# Substitutions in a minibinder against acylphosphatase

The target was acylphosphatase from *Rubrobacter xylanophilus*.

Target sequence: MCCRRVFRLSHRKEGMESARQTKRVRVYVSGRVQGVFFRDSTRERAERLGVSGWVRNLPDGRVEAVFEGEAGAVDELVRWCHEGPPHARVEGVEVEEEPASGGARGFEVR

Starting minibinder sequence: QPLPSFVAQFESFYEESKGSIHYDFGVSLERIEAAYREYEAKARELDRRYRGASREEKVARLDALIDEFDDRIKELAAAQ

In silico complex, binder last:
Amino acid sequence: MCCRRVFRLSHRKEGMESARQTKRVRVYVSGRVQGVFFRDSTRERAERLGVSGWVRNLPDGRVEAVFEGEAGAVDELVRWCHEGPPHARVEGVEVEEEPASGGARGFEVR
Amino acid sequence: QPLPSFVAQFESFYEESKGSIHYDFGVSLERIEAAYREYEAKARELDRRYRGASREEKVARLDALIDEFDDRIKELAAAQ
């Protein structure tokens, strides 16, 4: 039982750490980003990364999104926003960190 | 490997994007197609004018053509 106690402490604690770093960001994407399937492409990638939130087109021509989930996955989705789908030309990505809500599941195109 | 013609690349963009343009800007498919035909003519001129241009210049010229088309679509959307 001695080895199992020491082993259980090490392995069980290690397996839970990355799942606890929840991050929420609000993102504004500027450029040629509407009319190029940006919203659907964002949803598809968010679903693959397990990131919750939503994306919408703004009247001023930008795309606005909220991403919430595991910090590494959120950061990867933000990184992808700098490229966008094939016909997008992203001119800027503004990122604002927000307190995690803890509630959202799934990803919605608005 | 050589780039497709400006006409071919612009057609691919139009066919892949017209549905999203319709939904995002609320411009009818008929009006989007009319704008496409206008800018397709510009793409043919680019093919003649830049036949010997570098790959980088051809990429930049196509990107500029698409920007002009996008501006036209936004103009149509604002007028409705």
């Amino acid at each position: 039982m001695c080895c199992r106690r020491v082993f259980r402490l090490s392995h069980r604690k290690e397996g839970m750490e990355s799942a606890r770093q929840t991050k929420r960001v609000r993102v504004y994407v500027s450029g040629r980003v509407q009319g190029v399937f940006f919203r659907d492409s964002t949803r598809e990638r968010a679903e693959r990364l397990g990131v919750s939130g939503w994306v919408r087109n703004l009247p001023d021509g930008r795309v606005e999104a909220v991403f919430e989930g595991e910090a590494g996955a959120v950061d990867e989705l933000v990184r992808w926003c700098h490229e966008g789908p094939p016909h997008a030309r992203v001119e800027g990505v503004e990122v604002e960190e927000e307190p995690a809500s803890g509630g959202a599941r799934g990803f919605e195109v608005r | 490997q050589p780039l497709p013609s400006f006409v071919a690349q612009f057609e691919s963009f139009y066919e892949e994007s017209k549905g999203s343009i319709h939904y995002d800007f609320g411009v009818s498919l008929e009006r989007i197609e009319a704008a496409y035909r206008e800018y397709e003519a510009k793409a043919r001129e680019l093919d003649r004018r830049y036949r010997g241009a570098s790959r980088e210049e051809k990429v930049a010229r196509l990107d500029a053509l698409i920007d002009e088309f996008d501006d036209r679509i936004k103009e149509l959307a604002a007028a409705q």

Nothing here was measured; all structures and outcomes were computed predictions.

## F13M, E16M and I66L

In the starting design, the first parent, Phe13 and Glu16 of helix 1 met the target's His87 through packing and a hydrogen bond, respectively. Ile66 of helix 3 lay against target Arg32. Predicted binding of the F13M, E16M, I66L mutant showed a large loss relative to the parent. No reliable bound position emerged, and the loss could not be assigned to any one substitution.

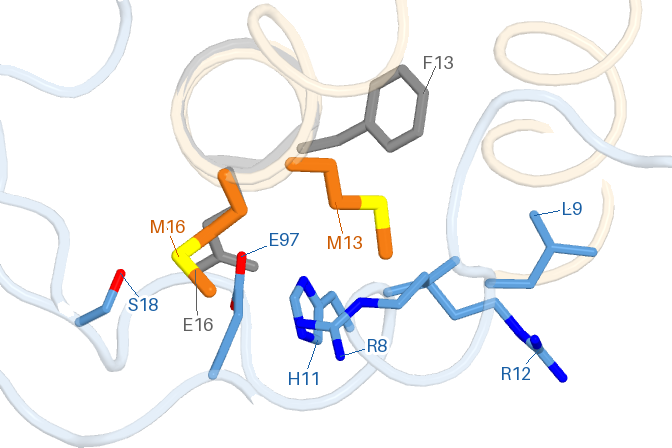
F13M and E16M near target Arg8, His11 and Arg12, with old side chains gray, new ones orange and target residues blue. Here and below, any dashes link polar atoms that lie close in one sampled model; the text follows the consensus of the predictions, so the two can differ.

## F13M, E16M and V59I

The same replacements opposite target His87 were combined with V59I, at a helix 3 position without lasting target contact. Introducing them brought a steep decline in predicted binding. The complex was again uncertain. The shared methionine substitutions were the likeliest cause, though their effects were not separated.

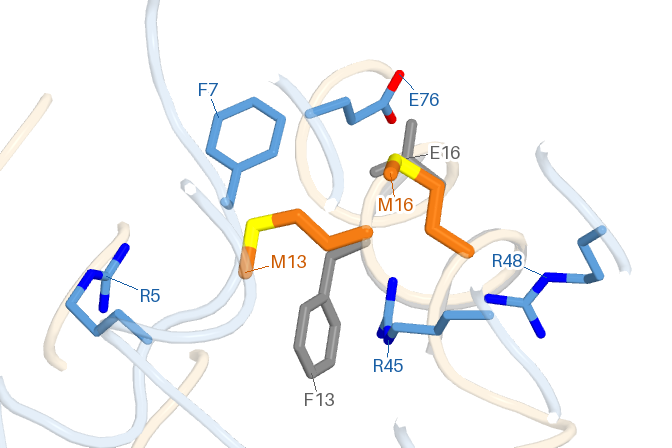
E16M and F13M, with the parent overlaid on the mutant, near target Arg5, Phe7 and Arg45.

## F13L, D63E and I66D

The binder's Phe13 touched target His87, while on helix 3 Asp63 formed salt bridges with target Arg32 and Arg89, and Ile66 rested on Arg32. Together, F13L, D63E and I66D were predicted to make a far looser binder. It could not be placed with confidence. Losing the aromatic ring, lengthening the acid or putting charge at a packing position could each have contributed.

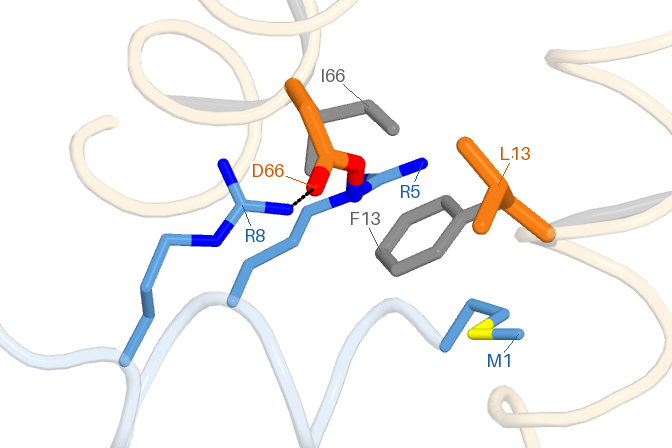
I66D and F13L, with the parent overlaid, near target Met1, Arg5 and Arg8.

## E16V, D63E and D67Y

This mutant altered the binder's Glu16, which hydrogen-bonded to target His87, and Asp63 and Asp67, both paired with target Arg32 and Arg89. When binding was modelled, the result was a large loss. The model offered no trustworthy contacts. Tyrosine lacks the negative charge that suits arginine, a plausible cost, but the other substitutions may also have mattered.

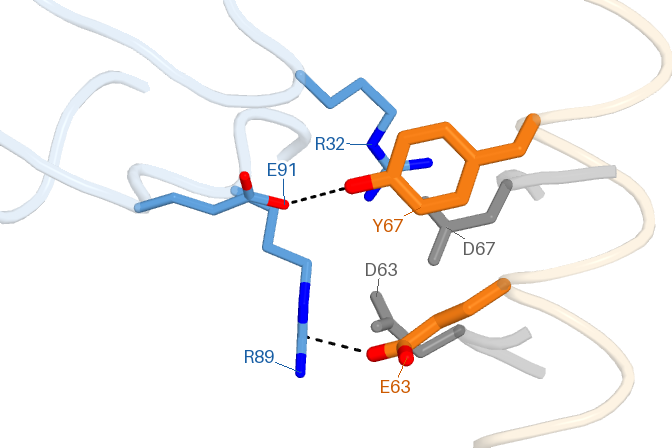
D67Y and D63E with target Arg32, Arg89 and Glu91.

## E40L

Glu40 sat on the binder's helix 2 and had no consistent partner on the target. Introducing E40L alone produced a sharp decline in predicted binding. The binder's placement became uncertain, which the contacts did not explain. The starting design remained the parent.

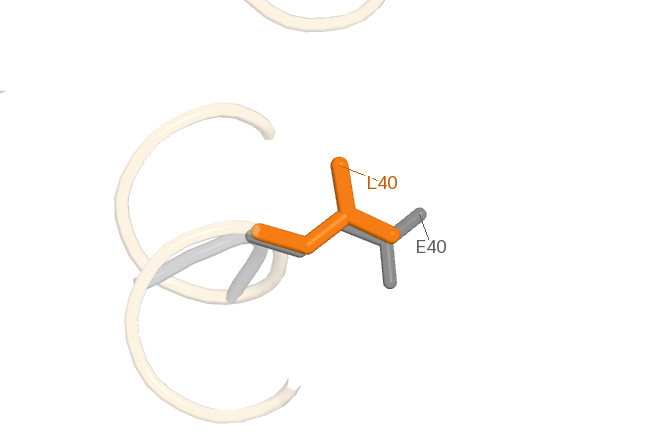
E40L, with the parent overlaid and no target residue close enough to draw.

## D24T

Asp24 on the binder's helix 1 lay against target Gly35 and hydrogen-bonded to its backbone. It also formed a salt bridge with target Arg39 and a hydrogen bond with Asn57. D24T was predicted to make the binder looser than the parent. No dependable complex was obtained. Threonine, uncharged and branched near the backbone, probably could not reproduce the carboxylate's polar network.

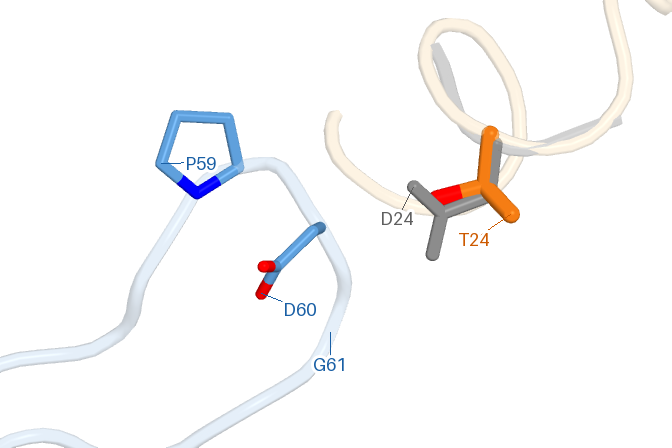
D24T, with the parent overlaid, near target Pro59, Asp60 and Gly61.

## S20A

The binder's Ser20, on helix 1, touched target Gly35 and Phe37 and hydrogen-bonded to the backbone of Val36 and Phe37. Binding was computed for S20A, and the result was a gain over the parent. Ala20 gave up the hydrogen bonds but nestled against Gly35, Val36 and Phe37. A small nonpolar group apparently suited this loop, and alanine's preference for helices may have helped. This mutant became the parent.

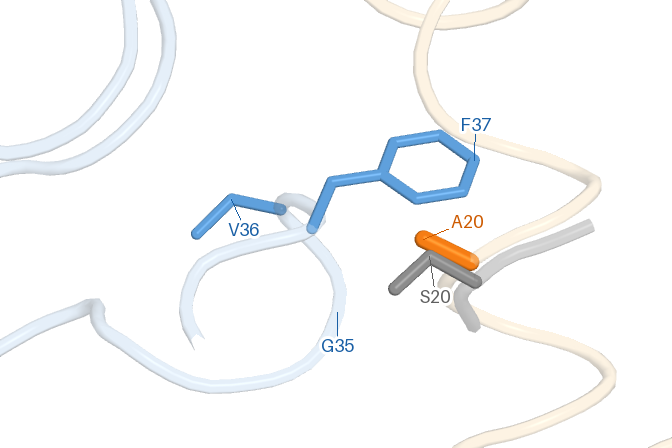
S20A with target Gly35, Val36 and Phe37.

## E16Y

Glu16, a helical turn from the binder's Ala20, had hydrogen-bonded to target His87. Introducing E16Y gave an improvement in predicted binding. Tyr16 lay against target Val36, Phe37, Pro86 and His87 and hydrogen-bonded to the Val36 backbone. The ring probably helped by covering nonpolar surface across two target loops while still offering a polar group. E16Y was carried forward with S20A.

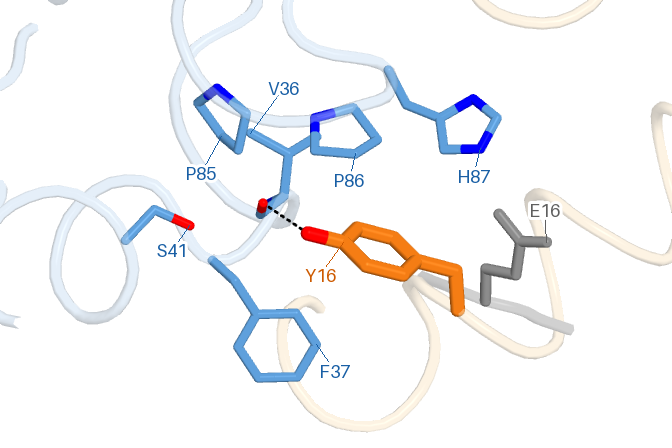
E16Y with target Val36, Phe37, Pro86 and His87.

## F13Q

The binder's Phe13, which leaned on target His87, was now changed alone. F13Q was predicted to make a far looser binder than the parent. The mutant had no well-defined bound position. Together with the earlier methionine and leucine mutants, this suggested that the aromatic ring mattered, either against His87 or in supporting the binder's fold.

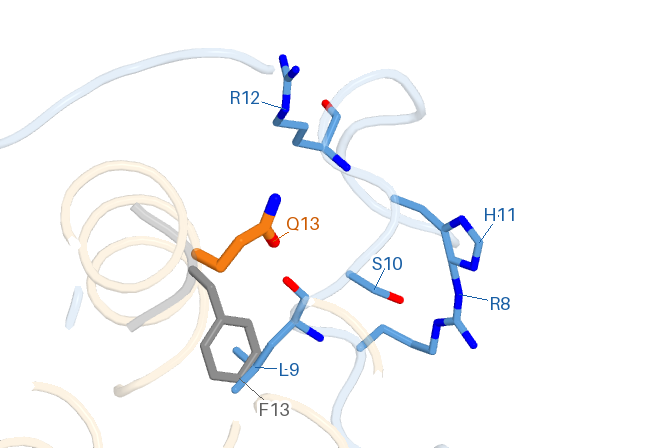
F13Q, with the parent overlaid, near target Arg8, Leu9 and His11.

## F25A

Phe25 on the binder's helix 1 rested against target Gln34. Modelled binding for F25A showed a large loss relative to the parent. Ala25 made no persistent target contact. Elsewhere, the binder's Ala20 lost its packing with target Val36, Asp24 its packing with Gly35, and Asp67 its salt bridge with Arg32. Binder Ser17 gained a hydrogen bond to the Gly35 backbone, and Asp63 gained packing with target Arg89. Removing the ring seemed to shift the wider interface.

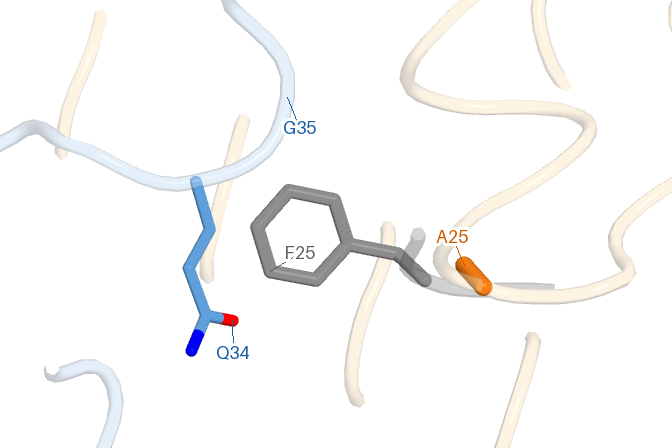
F25A with target Gln34 and Gly35.

## F25Q

The same phenylalanine, beside target Gln34, was replaced with glutamine. Introducing F25Q led to a steep decline in predicted binding. Gln25 did not engage the target steadily, and packing was lost between the binder's Tyr16, Ala20 and Ile21 and the target's Pro86, Val36 and Gly35, respectively. Since neither a small nor a longer polar residue sufficed, the bulky ring probably helped seat helix 1.

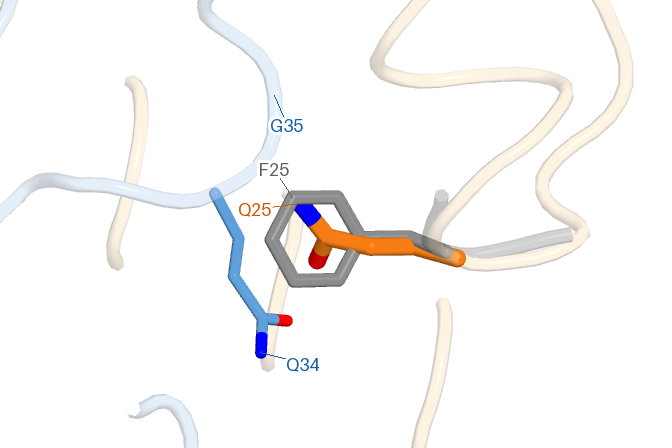
F25Q with target Gln34 and Gly35.

## Y16M, S17N and E40L

In the parent, Tyr16 spanned target Val36, Phe37, Pro86 and His87, its neighbour Ser17 only grazed target Gly35, and Glu40 had no regular target contact. Y16M, S17N and E40L together were predicted to make a slightly tighter binder. Met16 kept only the packing against His87, Asn17 hydrogen-bonded to that histidine, and Leu40 found no steady target partner.

The new hydrogen bond may have offset the lost tyrosine contacts, but no substitution could be credited individually. Met16 and Leu40 had both appeared in much poorer mutants, so their effects seemed to depend on the surrounding sequence. All three substitutions passed into the new parent.

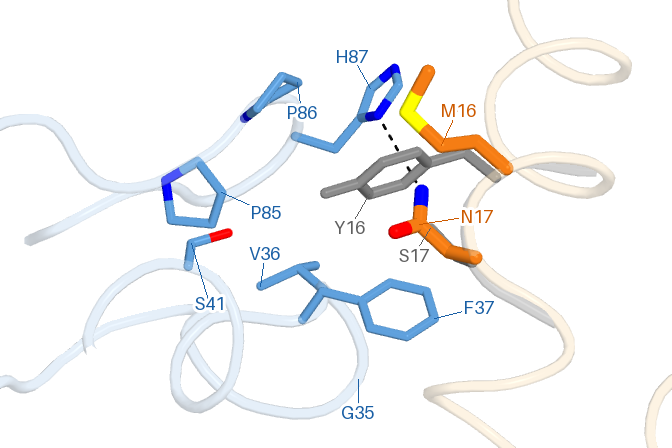
Y16M and S17N with target Gly35, Val36, Pro86 and His87.

## D67K

Asp67 on the binder's helix 3 formed salt bridges with target Arg32 and Arg89. Binding was computed for D67K, and the result was a large loss. No credible arrangement of the complex emerged. Lysine would probably be repelled by the arginines, and the earlier mutant containing D67Y was also consistent with a need for negative charge here.

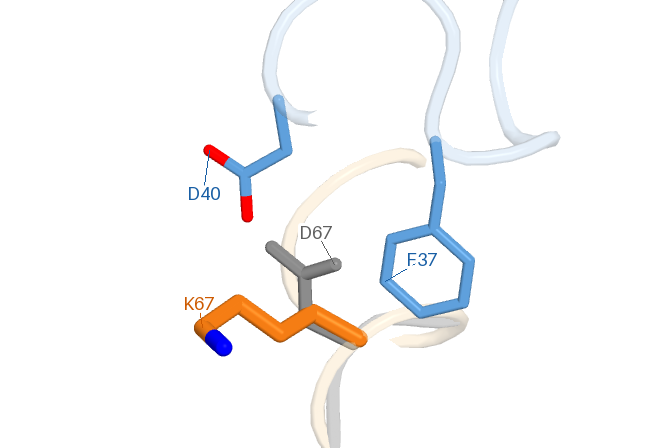
D67K, with the parent overlaid, near target Phe37 and Asp40.

## N17Q, A20E and D63S

The binder's Asn17 hydrogen-bonded to target His87, and Ala20 touched target Gly35 and Phe37. Its Asp63 paired with target Arg32 and Arg89 and also made a backbone hydrogen bond to Arg32. Introducing N17Q, A20E and D63S caused a sharp decline in predicted binding. The bound position was unresolved. Glutamate may have crowded the loop, and serine removed a charge facing the arginines, but neither effect was separated from that of lengthening residue 17.

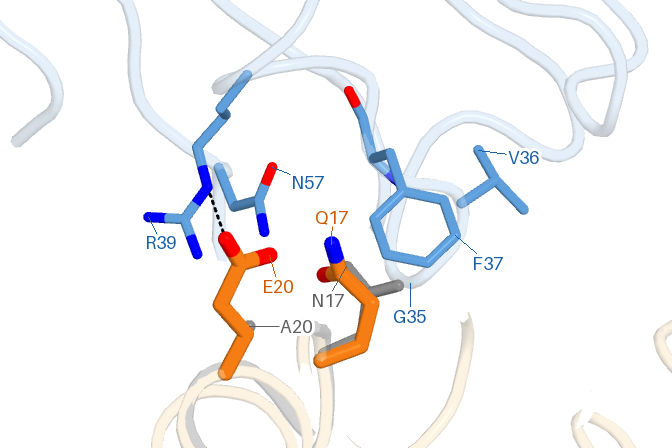
A20E and N17Q, with the parent overlaid, near target Gly35, Val36, Phe37 and Arg39.

## D24Q

In this parent, Asp24 touched target Gly35, hydrogen-bonded to its backbone and formed a salt bridge with target Arg39. D24Q was predicted to make the binder far looser. Its contacts could not be assigned reliably. Glutamine can form hydrogen bonds but, like threonine, is neutral, so both results pointed to a preference for a short, acidic side chain. The parent was kept.

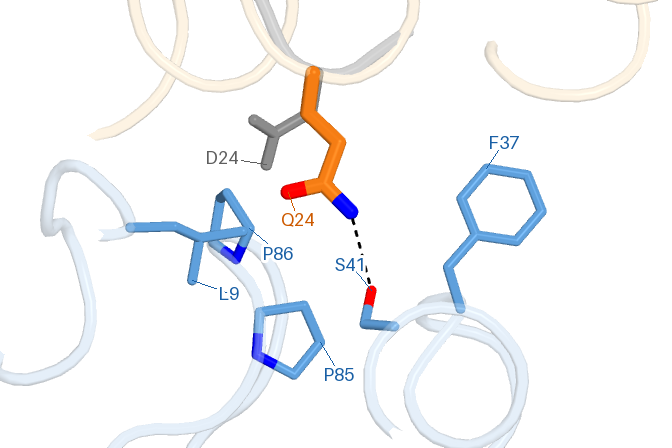
D24Q, with the parent overlaid, near target Phe37, Ser41 and Pro86.

## D70F

Asp70 on the binder's helix 3 lay against target Arg32 without forming a salt bridge. Modelled binding for D70F showed a gain over the parent. Phe70 retained the Arg32 contact and also reached target Gly35 and Val36. The ring probably covered the arginine and the adjoining loop more fully than the small acid had. The substitution was kept.

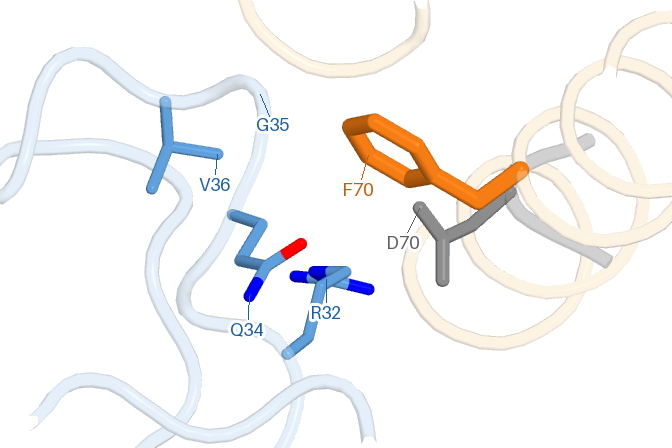
D70F with target Arg32, Gln34, Gly35 and Val36.

## E16M, S17N, S20A, E40L and D70F together

The best design overall carried these five substitutions. It was predicted to bind far better than the starting design, and its interface was modelled with confidence.

Final sequence: QPLPSFVAQFESFYEMNKGAIHYDFGVSLERIEAAYREYLAKARELDRRYRGASREEKVARLDALIDEFFDRIKELAAAQ

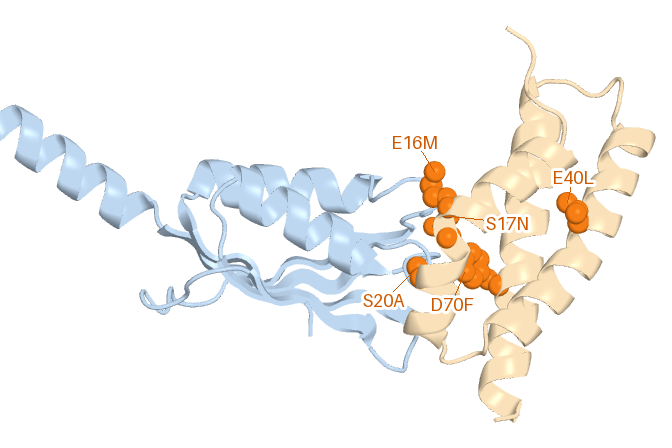
The final complex, with the target pale blue, the binder pale orange and the side chains that differ from the start as orange spheres.

## What the predictions favored against this target

The modelled interface rested on binder helices 1 and 3, set mainly against the target loops containing Arg32 to Phe37 and Pro86 to Arg89. On helix 1, the predictions favored phenylalanine at position 13 against target His87 and at position 25 against target Gln34. Between them, a small alanine at position 20 fitted against target Gly35 and Phe37, and Ile21, which was never varied, also touched Gly35. At position 16, tyrosine improved on glutamate. Methionine, which touched target Pro86 and His87 in the final complex, did slightly better still when introduced with Asn17, a hydrogen-bond partner for His87, and Leu40.

Negative charge was favored where it formed salt bridges: binder Asp24 with target Arg39, and binder Asp63 and Asp67 with target Arg32 and Arg89. Where an aspartate merely touched the target, at position 70, an aromatic ring did better, joining the binder's Ile66 against Arg32. The evidence for Asp63 and Ile66 was weaker because neither was changed alone.

The predictions argued against removing the ring at position 13 or 25, neutralizing Asp24 or reversing the charge of Asp67. A larger, charged residue at position 20 was also suspect, though tried only in combination. Positions outside the interface were not automatically safe, since E40L alone sharply reduced the starting design's predicted binding.